Researcher: The target is ribosome-binding factor A from Candidatus Moranbacteria, possibly just one domain of it: MRITKVNELLRKLLGEIMEREMSLKPGVFITIAKVDTSRDLRYTRMFISVFPEQEAHYVSETLKKELAKIQKHLYSKLHMKPMPKISFEIDKTAEEADKVEKILKELF

The starting design is an 87-residue minibinder: NNPHESPFTPTEDELDAIRENAAAAAREAYETGRRVPVPVSERVGLYLQFNPATGKIIWELEHRYGEDGKDKSSVTREVPYKPKPNQ

Predicted complex (target, then binder):
């Protein structure tokens, strides 16, 4: 199975599991923007988009608390070997751009 | 600070690298017309290209994910640029 198909499967499964396992406060939404799995299939990183973006810290802390439960749920549904260990990263590309833009405006 | 979390916030070292290197890269982009990388880090890319029609630098900021940096999240913006006269 190609790594691209593994990533597609994991994004779908992880999205379904997170919808069931996580309770976010009203008005906070997340999506899995992409999933990246190592070639040896041992590690998978989720990239999480958060709306509104000022809630990113809240989502990060909530996801840390729930990650073990999400991992356990994934193992119960997944039959690949090795079974990947899940980590996540909050996608902050827009926020990072604001910091860089300030620096460039000062330099130029 | 959780070592199992990979936050997408540039480190102070990365921001310092941009402060140190971006001006020289901008001058090279202006002089050559090429897309010029700014030295930052393995996970963060910054690229500059001068647009002579607008007098602005088009810059692209990348965050590289995954094995060998194959996955990317990026944004493109513009900033005014006025090169200093040669001394």
């Amino acid at each position: 199975m190609r790594i691209t198909k593994v990533n597609e499967l994991l994004r779908k499964l992880l999205g379904e599991i997170m919808e069931r396992e996580m309770s976010l406060k009203p008005g906070v939404f997340i999506t899995i923007a992409k999933v990246d799995t190592s070639r040896d299939l041992r590690y998978t990183r989720m990239f999480i988009s958060v709306f509104p973006e000022q809630e990113a810290h809240y989502v990060s802390e909530t996801l840390k608390k729930e990650l073990a439960k999400i991992q356990k749920h994934l193992y119960s549904k997944l039959h690949m070997k090795p079974m990947p260990k899940i980590s996540f990263e909050i996608d902050k590309t827009a926020e990072e751009a604001d910091k860089v833009e300030k620096i460039l405006k000062e330099l130029f | 600070n959780n070592p199992h979390e990979s936050p997408f916030t540039p480190t102070e070292d990365e921001l310092d690298a941009i402060r140190e290197n971006a001006a020289a890269a901008a001058r090279e982009a202006y002089e050559t017309g090429r897309r010029v990388p700014v030295p930052v880090s393995e996970r963060v890319g910054l690229y500059l290209q001068f647009n002579p029609a607008t007098g602005k630098i088009i810059w692209e900021l990348e965050h590289r994910y995954g094995e060998d940096g194959k996955d990317k999240s990026s944004v493109t913006r513009e900033v005014p640029y006025k090169p200093k006269p040669n001394q």

How does it sit on the target?

Modeller: The structures and binding effects I describe are all computed, with nothing measured. The binder's first helix and three strands lie against the target's C-terminal helix, from Thr93 through to Phe108 just beyond it. The binder's Trp59, Leu61, Val75 and Val79 supply much of that packing. Nearby, its Phe8 rests on target residues Glu89 to Lys92, and its Tyr65 on the target's Phe47. This design is the running best until a variant is predicted to beat it, and each variant is built on and compared with the running best.

Researcher: How does binding shift, if at all, with A26G and V75E?

Modeller: It is predicted to shift sharply downward. The binder's Ala26 packs against target Phe108, and its Val75 against Thr93 and Ala97. The variant has no reliable pose, so its contacts are unknown. Glycine may loosen the helix, and glutamate may put a charge into a snug site.

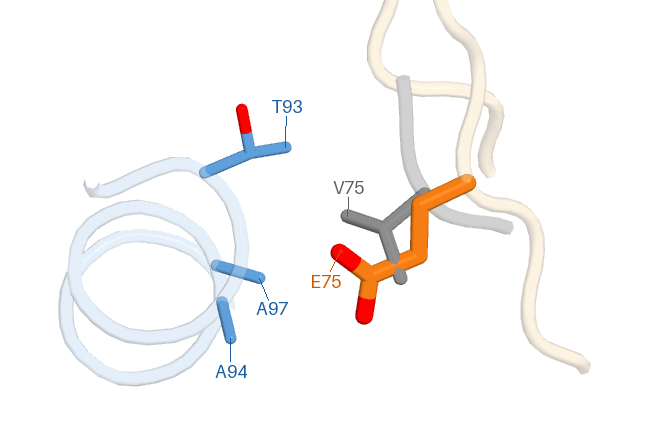
V75E laid onto the earlier pose near target Thr93, Ala94 and Ala97, with the old side chain gray, the new one orange and target residues blue. Each close-up shows one of several predicted models, with close polar atoms joined by dashes; a bond that most other predictions lack is treated as absent in the text.

Researcher: Will the target be bound less tightly after F8W and D71L?

Modeller: No, about equally tightly, by prediction. Trp8 trades some of the phenylalanine's packing for contact with target Phe47 and a hydrogen bond to Glu89. Binder position 71 moves from target Lys34 to Asp36. Another large aromatic seems acceptable at position 8, though the two substitutions could offset each other.

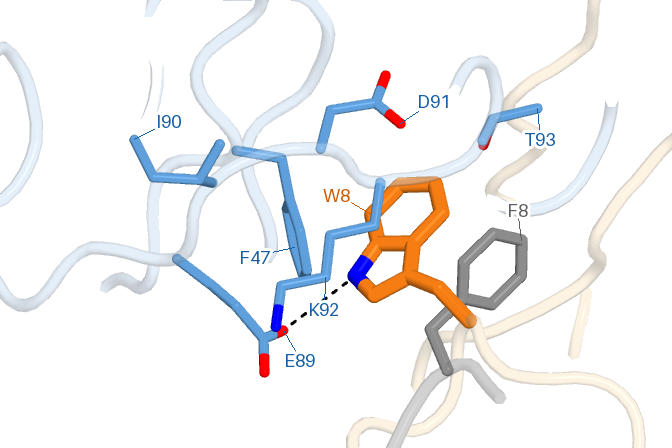
F8W, with the old binder laid onto the new pose, beside target Phe47 and Glu89 to Thr93.

Researcher: Evaluate the effect of A22W and E67Y on affinity.

Modeller: There is no discernible effect on predicted affinity. Trp22 reaches target Leu104, Leu107 and Phe108, which alanine only grazes. Tyr67 gives up a salt bridge to target Arg39, but lies along Asp36 to Ser38 and forms a backbone hydrogen bond to Asp36. The extra packing brings no net gain.

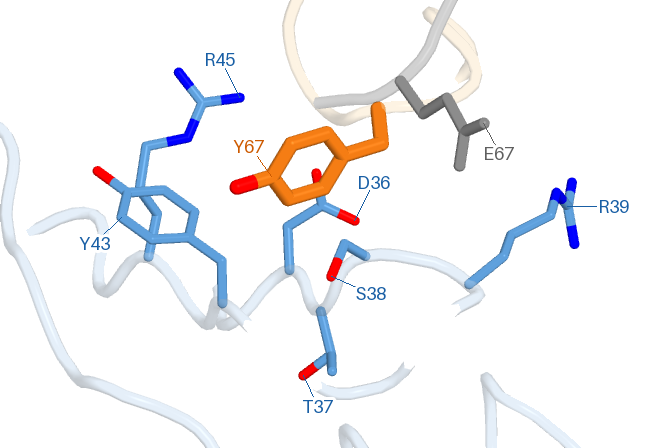
E67Y beside target Asp36, Thr37, Ser38 and Arg39.

Researcher: What's the binding outcome of L61E and S74L?

Modeller: A predicted reduction, with no trustworthy pose for the variant. The binder's Leu61 covers target Ala97 and Val100, while its Ser74 hardly meets Thr93. A charge on that nonpolar patch is the likelier cause, but this is an inference.

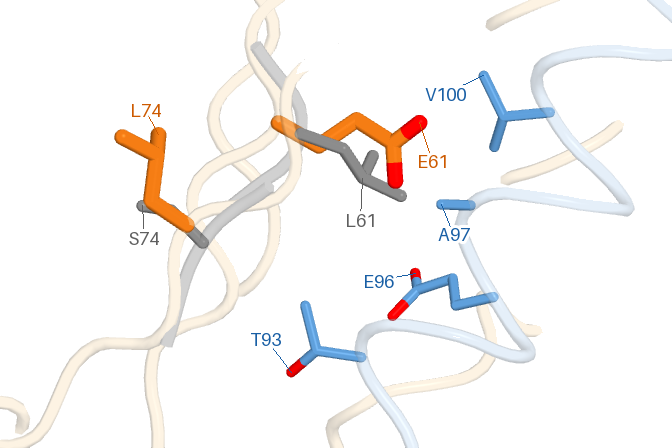
L61E and S74L laid onto the earlier pose near target Thr93, Glu96, Ala97 and Val100.

Researcher: Can you tell me how binding shifts with W59F and H63F?

Modeller: It shifts strongly upward in the prediction, and this variant becomes the running best. Phe59 keeps the tryptophan's contacts with target Val100, Glu101 and Leu104. Phe63 packs against target Thr93 and Glu96, where histidine only brushes Glu96. The binder's Leu15 and Ile18 ease away from the target helix, while its Glu67 gains a backbone hydrogen bond to Asp36. A smaller ring at 59 and a less polar one at 63 may seat the sheet better, though neither can be credited alone.

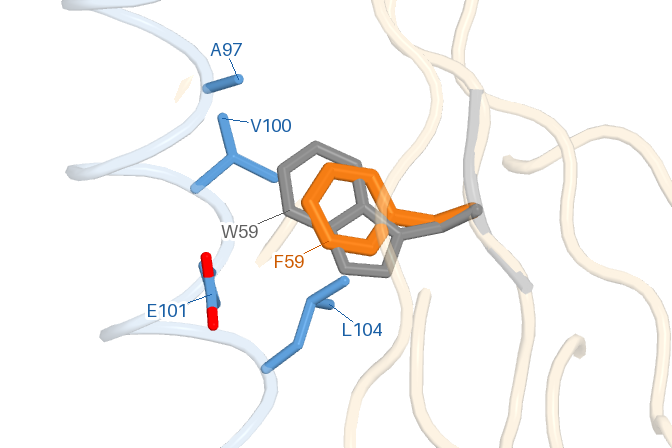
W59F, with the old binder laid onto the new pose, against target Ala97, Val100, Glu101 and Leu104.

Researcher: Is the target held less tightly after Y65H and V75S?

Modeller: Yes, far less tightly, according to the model. His65 keeps target Phe47 but loses Lys34. Ser75 keeps target Thr93 but loses Ala94 and Ala97, and the binder's Ser73 no longer hydrogen-bonds to Thr93. Both replacements are smaller and more polar, and probably leave these surfaces poorly covered.

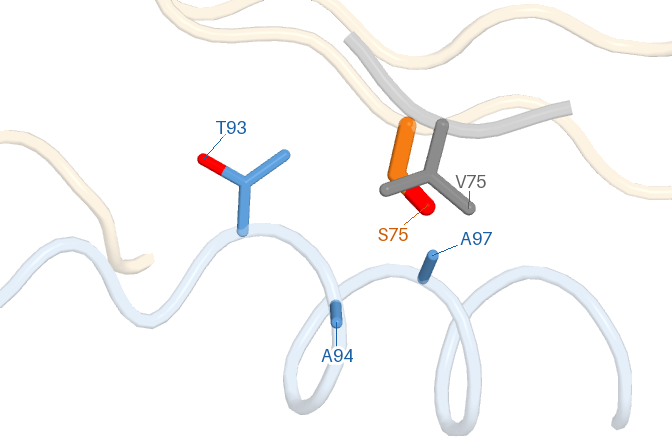
V75S beside target Thr93, Ala94 and Ala97.

Researcher: What effect do S74Y and E78H have on affinity?

Modeller: None that is discernible in the prediction. Before and after, binder position 74 only skims target Thr93, and position 78 only skims Glu101. These side chains probably point away from the interface.

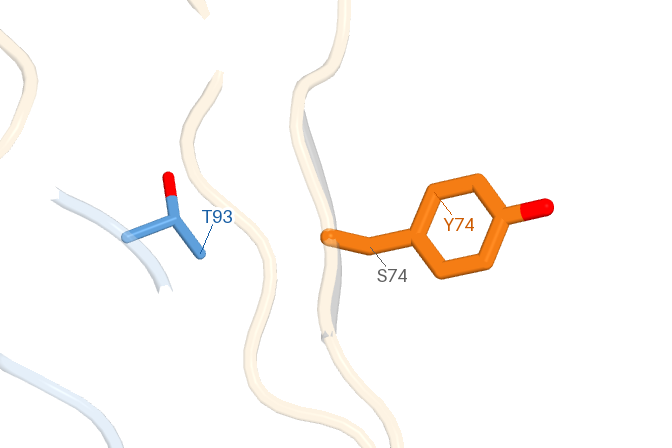
S74Y near target Thr93.

Researcher: And the binding outcome of F8R and L15D?

Modeller: A large predicted reduction. The binder's Phe8 lies against target Phe47, Ile90, Asp91 and Lys92, whereas Arg8 finds no stable contact. Asp15 gains a salt bridge to target Lys99 and packs on Ile103, which apparently cannot make up for losing the ring.

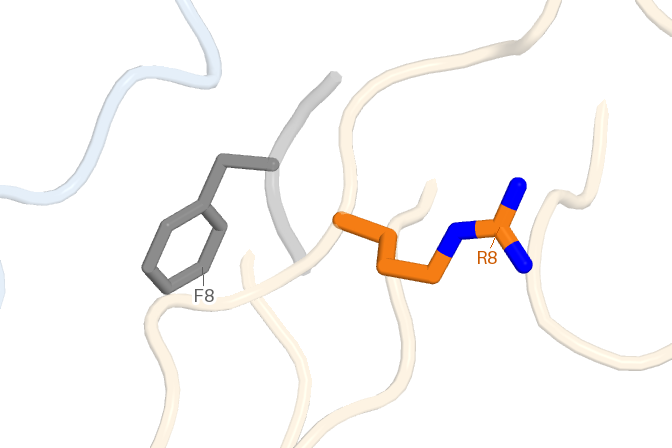
F8R, with the old binder laid onto the new pose and no target residue close enough to draw.

Researcher: Which way, if either, does binding shift with A26M and D71P?

Modeller: Steeply downward, the prediction says. Met26 touches target Phe108 just as alanine does. Pro71 loses the aspartate's salt bridge to target Lys34, and the binder's Tyr65 slips off Phe47. Proline lacks a backbone NH and may distort this strand, though methionine could also crowd its site.

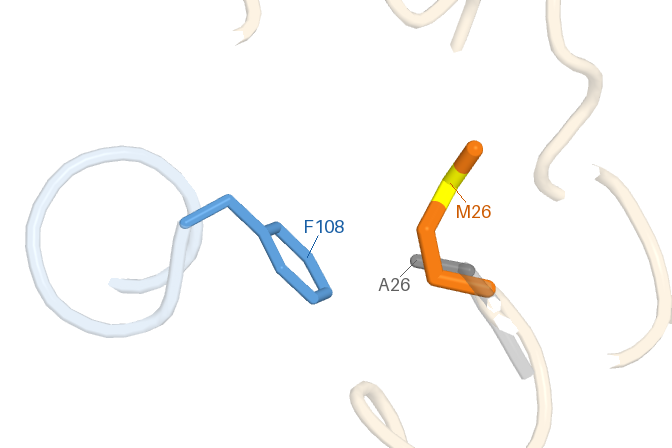
A26M, with the old binder laid onto the new pose, next to target Phe108.

Researcher: Will the target be bound less tightly after A23V and E67Q?

Modeller: No, it is predicted to be bound more tightly, and both substitutions join the running best. Val23 reaches target Leu107, where alanine only grazes Phe108. Gln67 keeps the backbone hydrogen bond to target Asp36, packs against that residue, and adds a hydrogen bond to the backbone of Thr37. A neutral amide plausibly sits beside an aspartate more comfortably than another acid does.

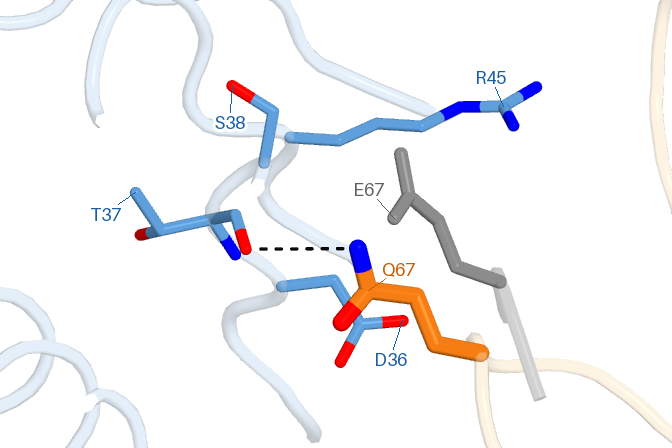
E67Q beside target Asp36, Thr37, Ser38 and Arg45.

Researcher: Evaluate P7L with Q67E for their effect on affinity.

Modeller: Predicted affinity decreases greatly. Leu7 exchanges the proline's packing on target Glu89 for a backbone hydrogen bond to it and contact with Phe47. Glu67 loses the hydrogen bonds to target Asp36 and Thr37 and is left almost out of touch. That fits a preference for a neutral residue at 67, although leucine may share the blame.

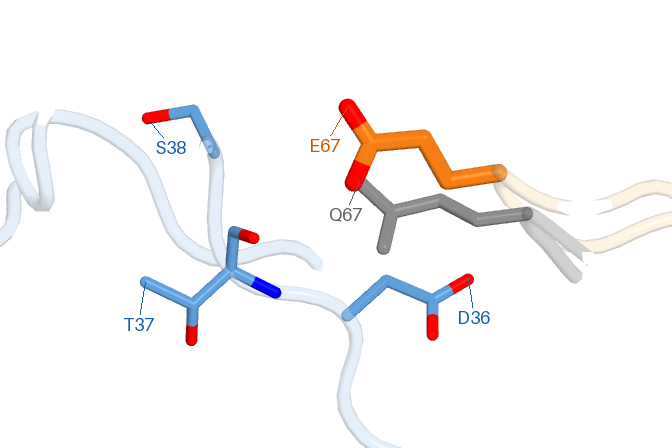
Q67E near target Asp36, Thr37 and Ser38.

Researcher: What's the outcome for binding of Y65L and Y81F?

Modeller: A steep reduction is predicted. Leu65 keeps target Lys34 but loses Phe47, and the binder's Gln67 comes off Asp36. Phe81 packs on target Phe108 as tyrosine does, so the visible damage centres on position 65.

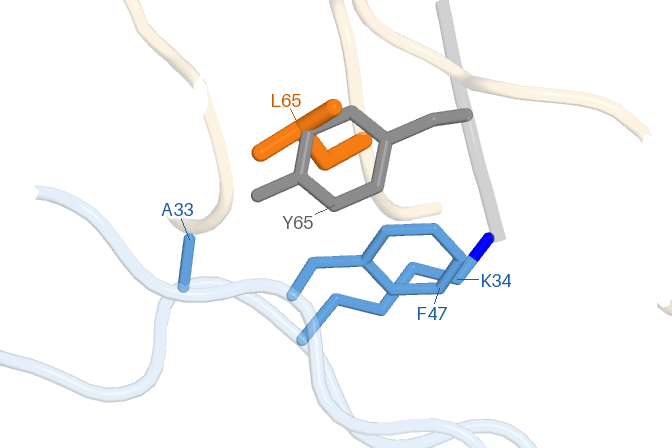
Y65L beside target Ala33, Lys34 and Phe47.

Researcher: How does binding shift, if at all, with F8V and V79F?

Modeller: It shifts a long way downward in the model. Of the phenylalanine's target partners, Val8 retains only Lys92. Phe79 meets the same target residues as valine, Glu101, Leu104, Lys105 and Phe108, but the binder's Ile57 loses Phe108 and its Phe59 loses Val100. The added bulk may prop the sheet away from the helix.

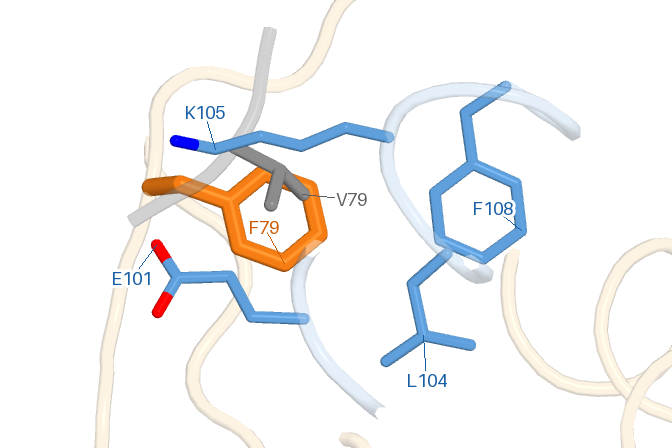
V79F against target Glu101, Leu104, Lys105 and Phe108.

Researcher: Do E5Y and F8S leave the target less tightly bound?

Modeller: Yes, much less tightly, as modelled. The binder's Glu5 hardly reaches target Glu89, and Tyr5 has no lasting contact. Ser8 abandons the whole patch beneath the phenylalanine, and the binder's Tyr65 and Gln67 lose contacts too. This suggests the ring helps hold that end of the interface in place.

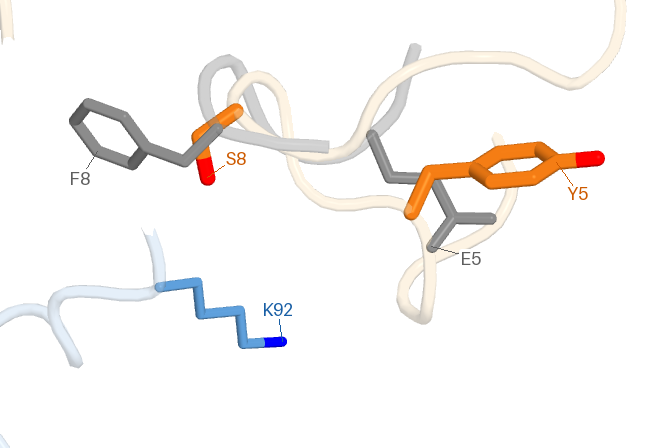
F8S and E5Y, with the old binder laid onto the new pose, near target Lys92.

Researcher: Assess the effect of F8V and F59M on affinity.

Modeller: Computed affinity decreases markedly. Val8 again keeps only target Lys92, while Met59 preserves the contacts with Val100, Glu101 and Leu104. The binder's Tyr65 also leaves target Phe47. Position 8 is the likelier cause, so this says little about methionine at 59.

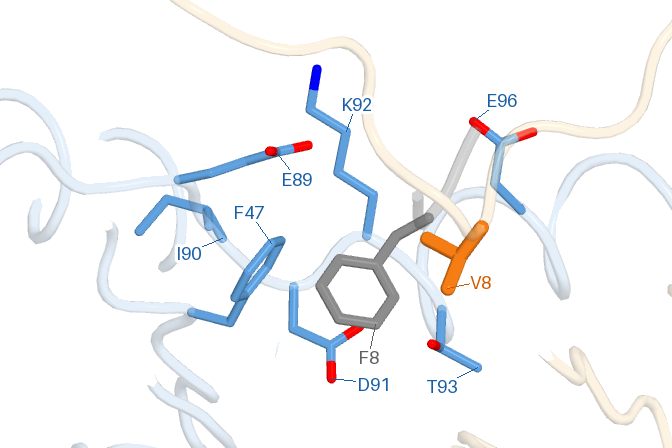
F8V beside target Phe47, Glu89 to Thr93, and Glu96.

Researcher: What's the binding outcome of P7Y and L48F?

Modeller: A predicted improvement, so this is now the running best. Tyr7 keeps the proline's packing on target Glu89, adds a backbone hydrogen bond to it, and reaches Phe47. Phe48 packs on target Leu104 and Phe108, which leucine scarcely reaches. The binder's Val23 loses Leu107 and its Arg77 loses a salt bridge to Glu101. Leu7 makes similar new contacts in a poorer variant, so those contacts alone don't guarantee a gain, and Phe48 may matter as much.

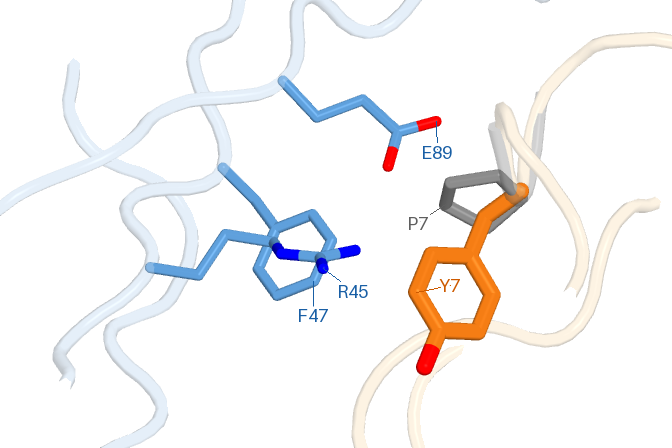
P7Y beside target Arg45, Phe47 and Glu89.

Researcher: Could you say how binding shifts with F8L and Y65L?

Modeller: It is expected to shift far downward. Leu8 holds target Phe47 but loses Glu89 through Lys92. Leu65 still touches target Lys34 and Phe47, yet the binder's Tyr7 leaves Phe47 and its Gln67 loses the hydrogen bond to Asp36. Being hydrophobic seems insufficient here, and a broad, flat ring may be what fits.

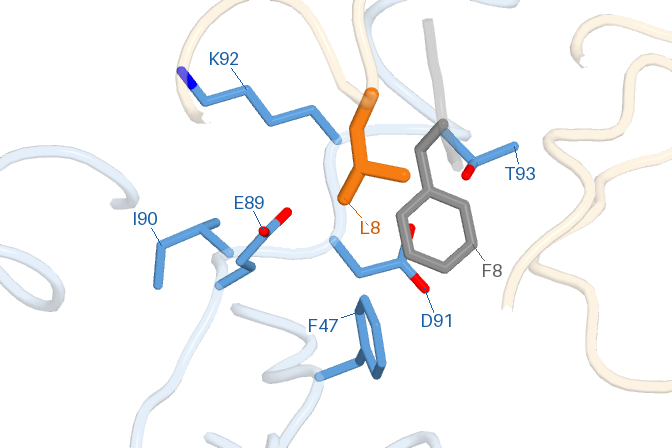
F8L beside target Phe47 and Glu89 to Thr93.

Researcher: Will the target be bound less tightly after I18V and S73D?

Modeller: Yes, far less tightly, by prediction. Binder position 18 is marginal with either residue. Ser73 hydrogen-bonds to target Asp91 and Thr93. Asp73 keeps the Thr93 bond and gains a salt bridge to target Lys34, but puts a negative charge next to Asp91. That repulsion may explain why the binder's Phe8 also loses Ile90 and Lys92.

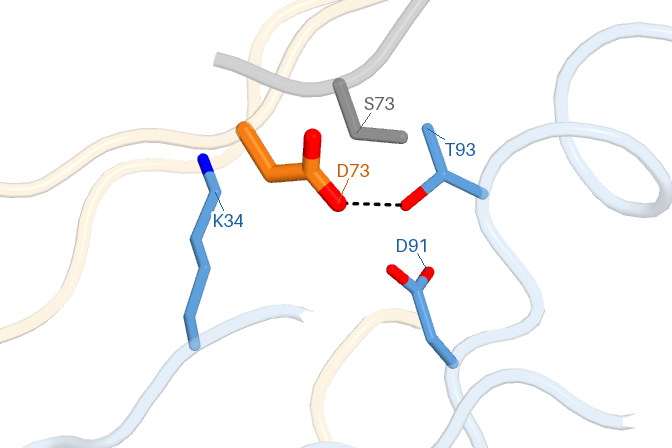
S73D among target Lys34, Asp91 and Thr93.

Researcher: Evaluate the effect of Y65L and V75N on affinity.

Modeller: Predicted affinity decreases sharply. Leu65 still meets target Lys34 and Phe47, and Asn75 still meets Thr93, Ala94 and Ala97. The binder's Ser6 loses a hydrogen bond to target Glu89, but the contacts don't really explain so large a drop. Burying a polar amide where valine sits may be costly.

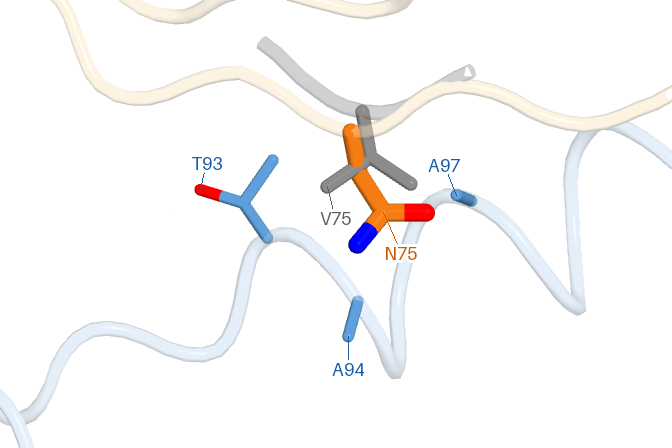
V75N against target Thr93, Ala94 and Ala97.

Researcher: Which design comes out best overall?

Modeller: The one carrying P7Y, A23V, L48F, W59F, H63F and E67Q. It has a confidently modelled interface and is predicted to bind far better than the start. Its sequence is: NNPHESYFTPTEDELDAIRENAVAAAREAYETGRRVPVPVSERVGLYFQFNPATGKIIFELEFRYGQDGKDKSSVTREVPYKPKPNQ

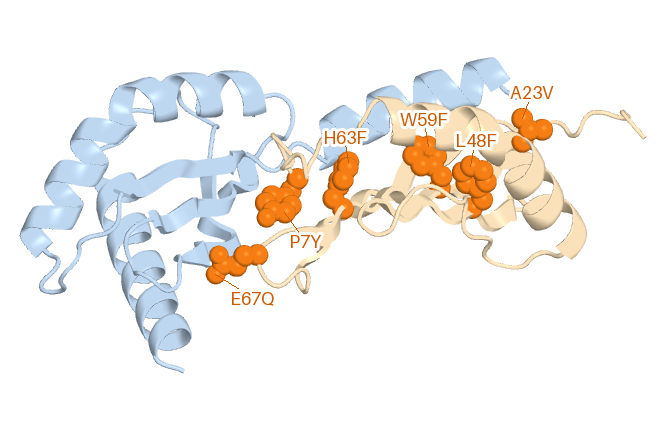
The final complex, with the target pale blue, the binder pale orange and side chains that differ from the start as orange spheres.

Researcher: What does this target want from a binder?

Modeller: The predictions favor nonpolar cover along the target's Thr93 to Phe108. The best design supplies it with phenylalanines at binder positions 48, 59 and 63, leucine at 61, valines at 75 and 79, and alanine at 26. They also favor aromatics around the target's Phe47 and Glu89 to Lys92: phenylalanine or perhaps tryptophan at binder position 8, and tyrosine at 65 and possibly 7. Near the target's Asp36 and Asp91, they favor neutral hydrogen bonders, the binder's Gln67 and Ser73.

Substitutions always come in pairs here, so individual attributions remain inferences. Still, every variant that removes the aromatic at binder position 8, replaces Tyr65 or makes position 75 polar is predicted to bind much worse. The predictions also argue, less firmly, against acids at 61, 67 and 73, proline at 71, glycine at 26, and extra bulk at 26 or 79.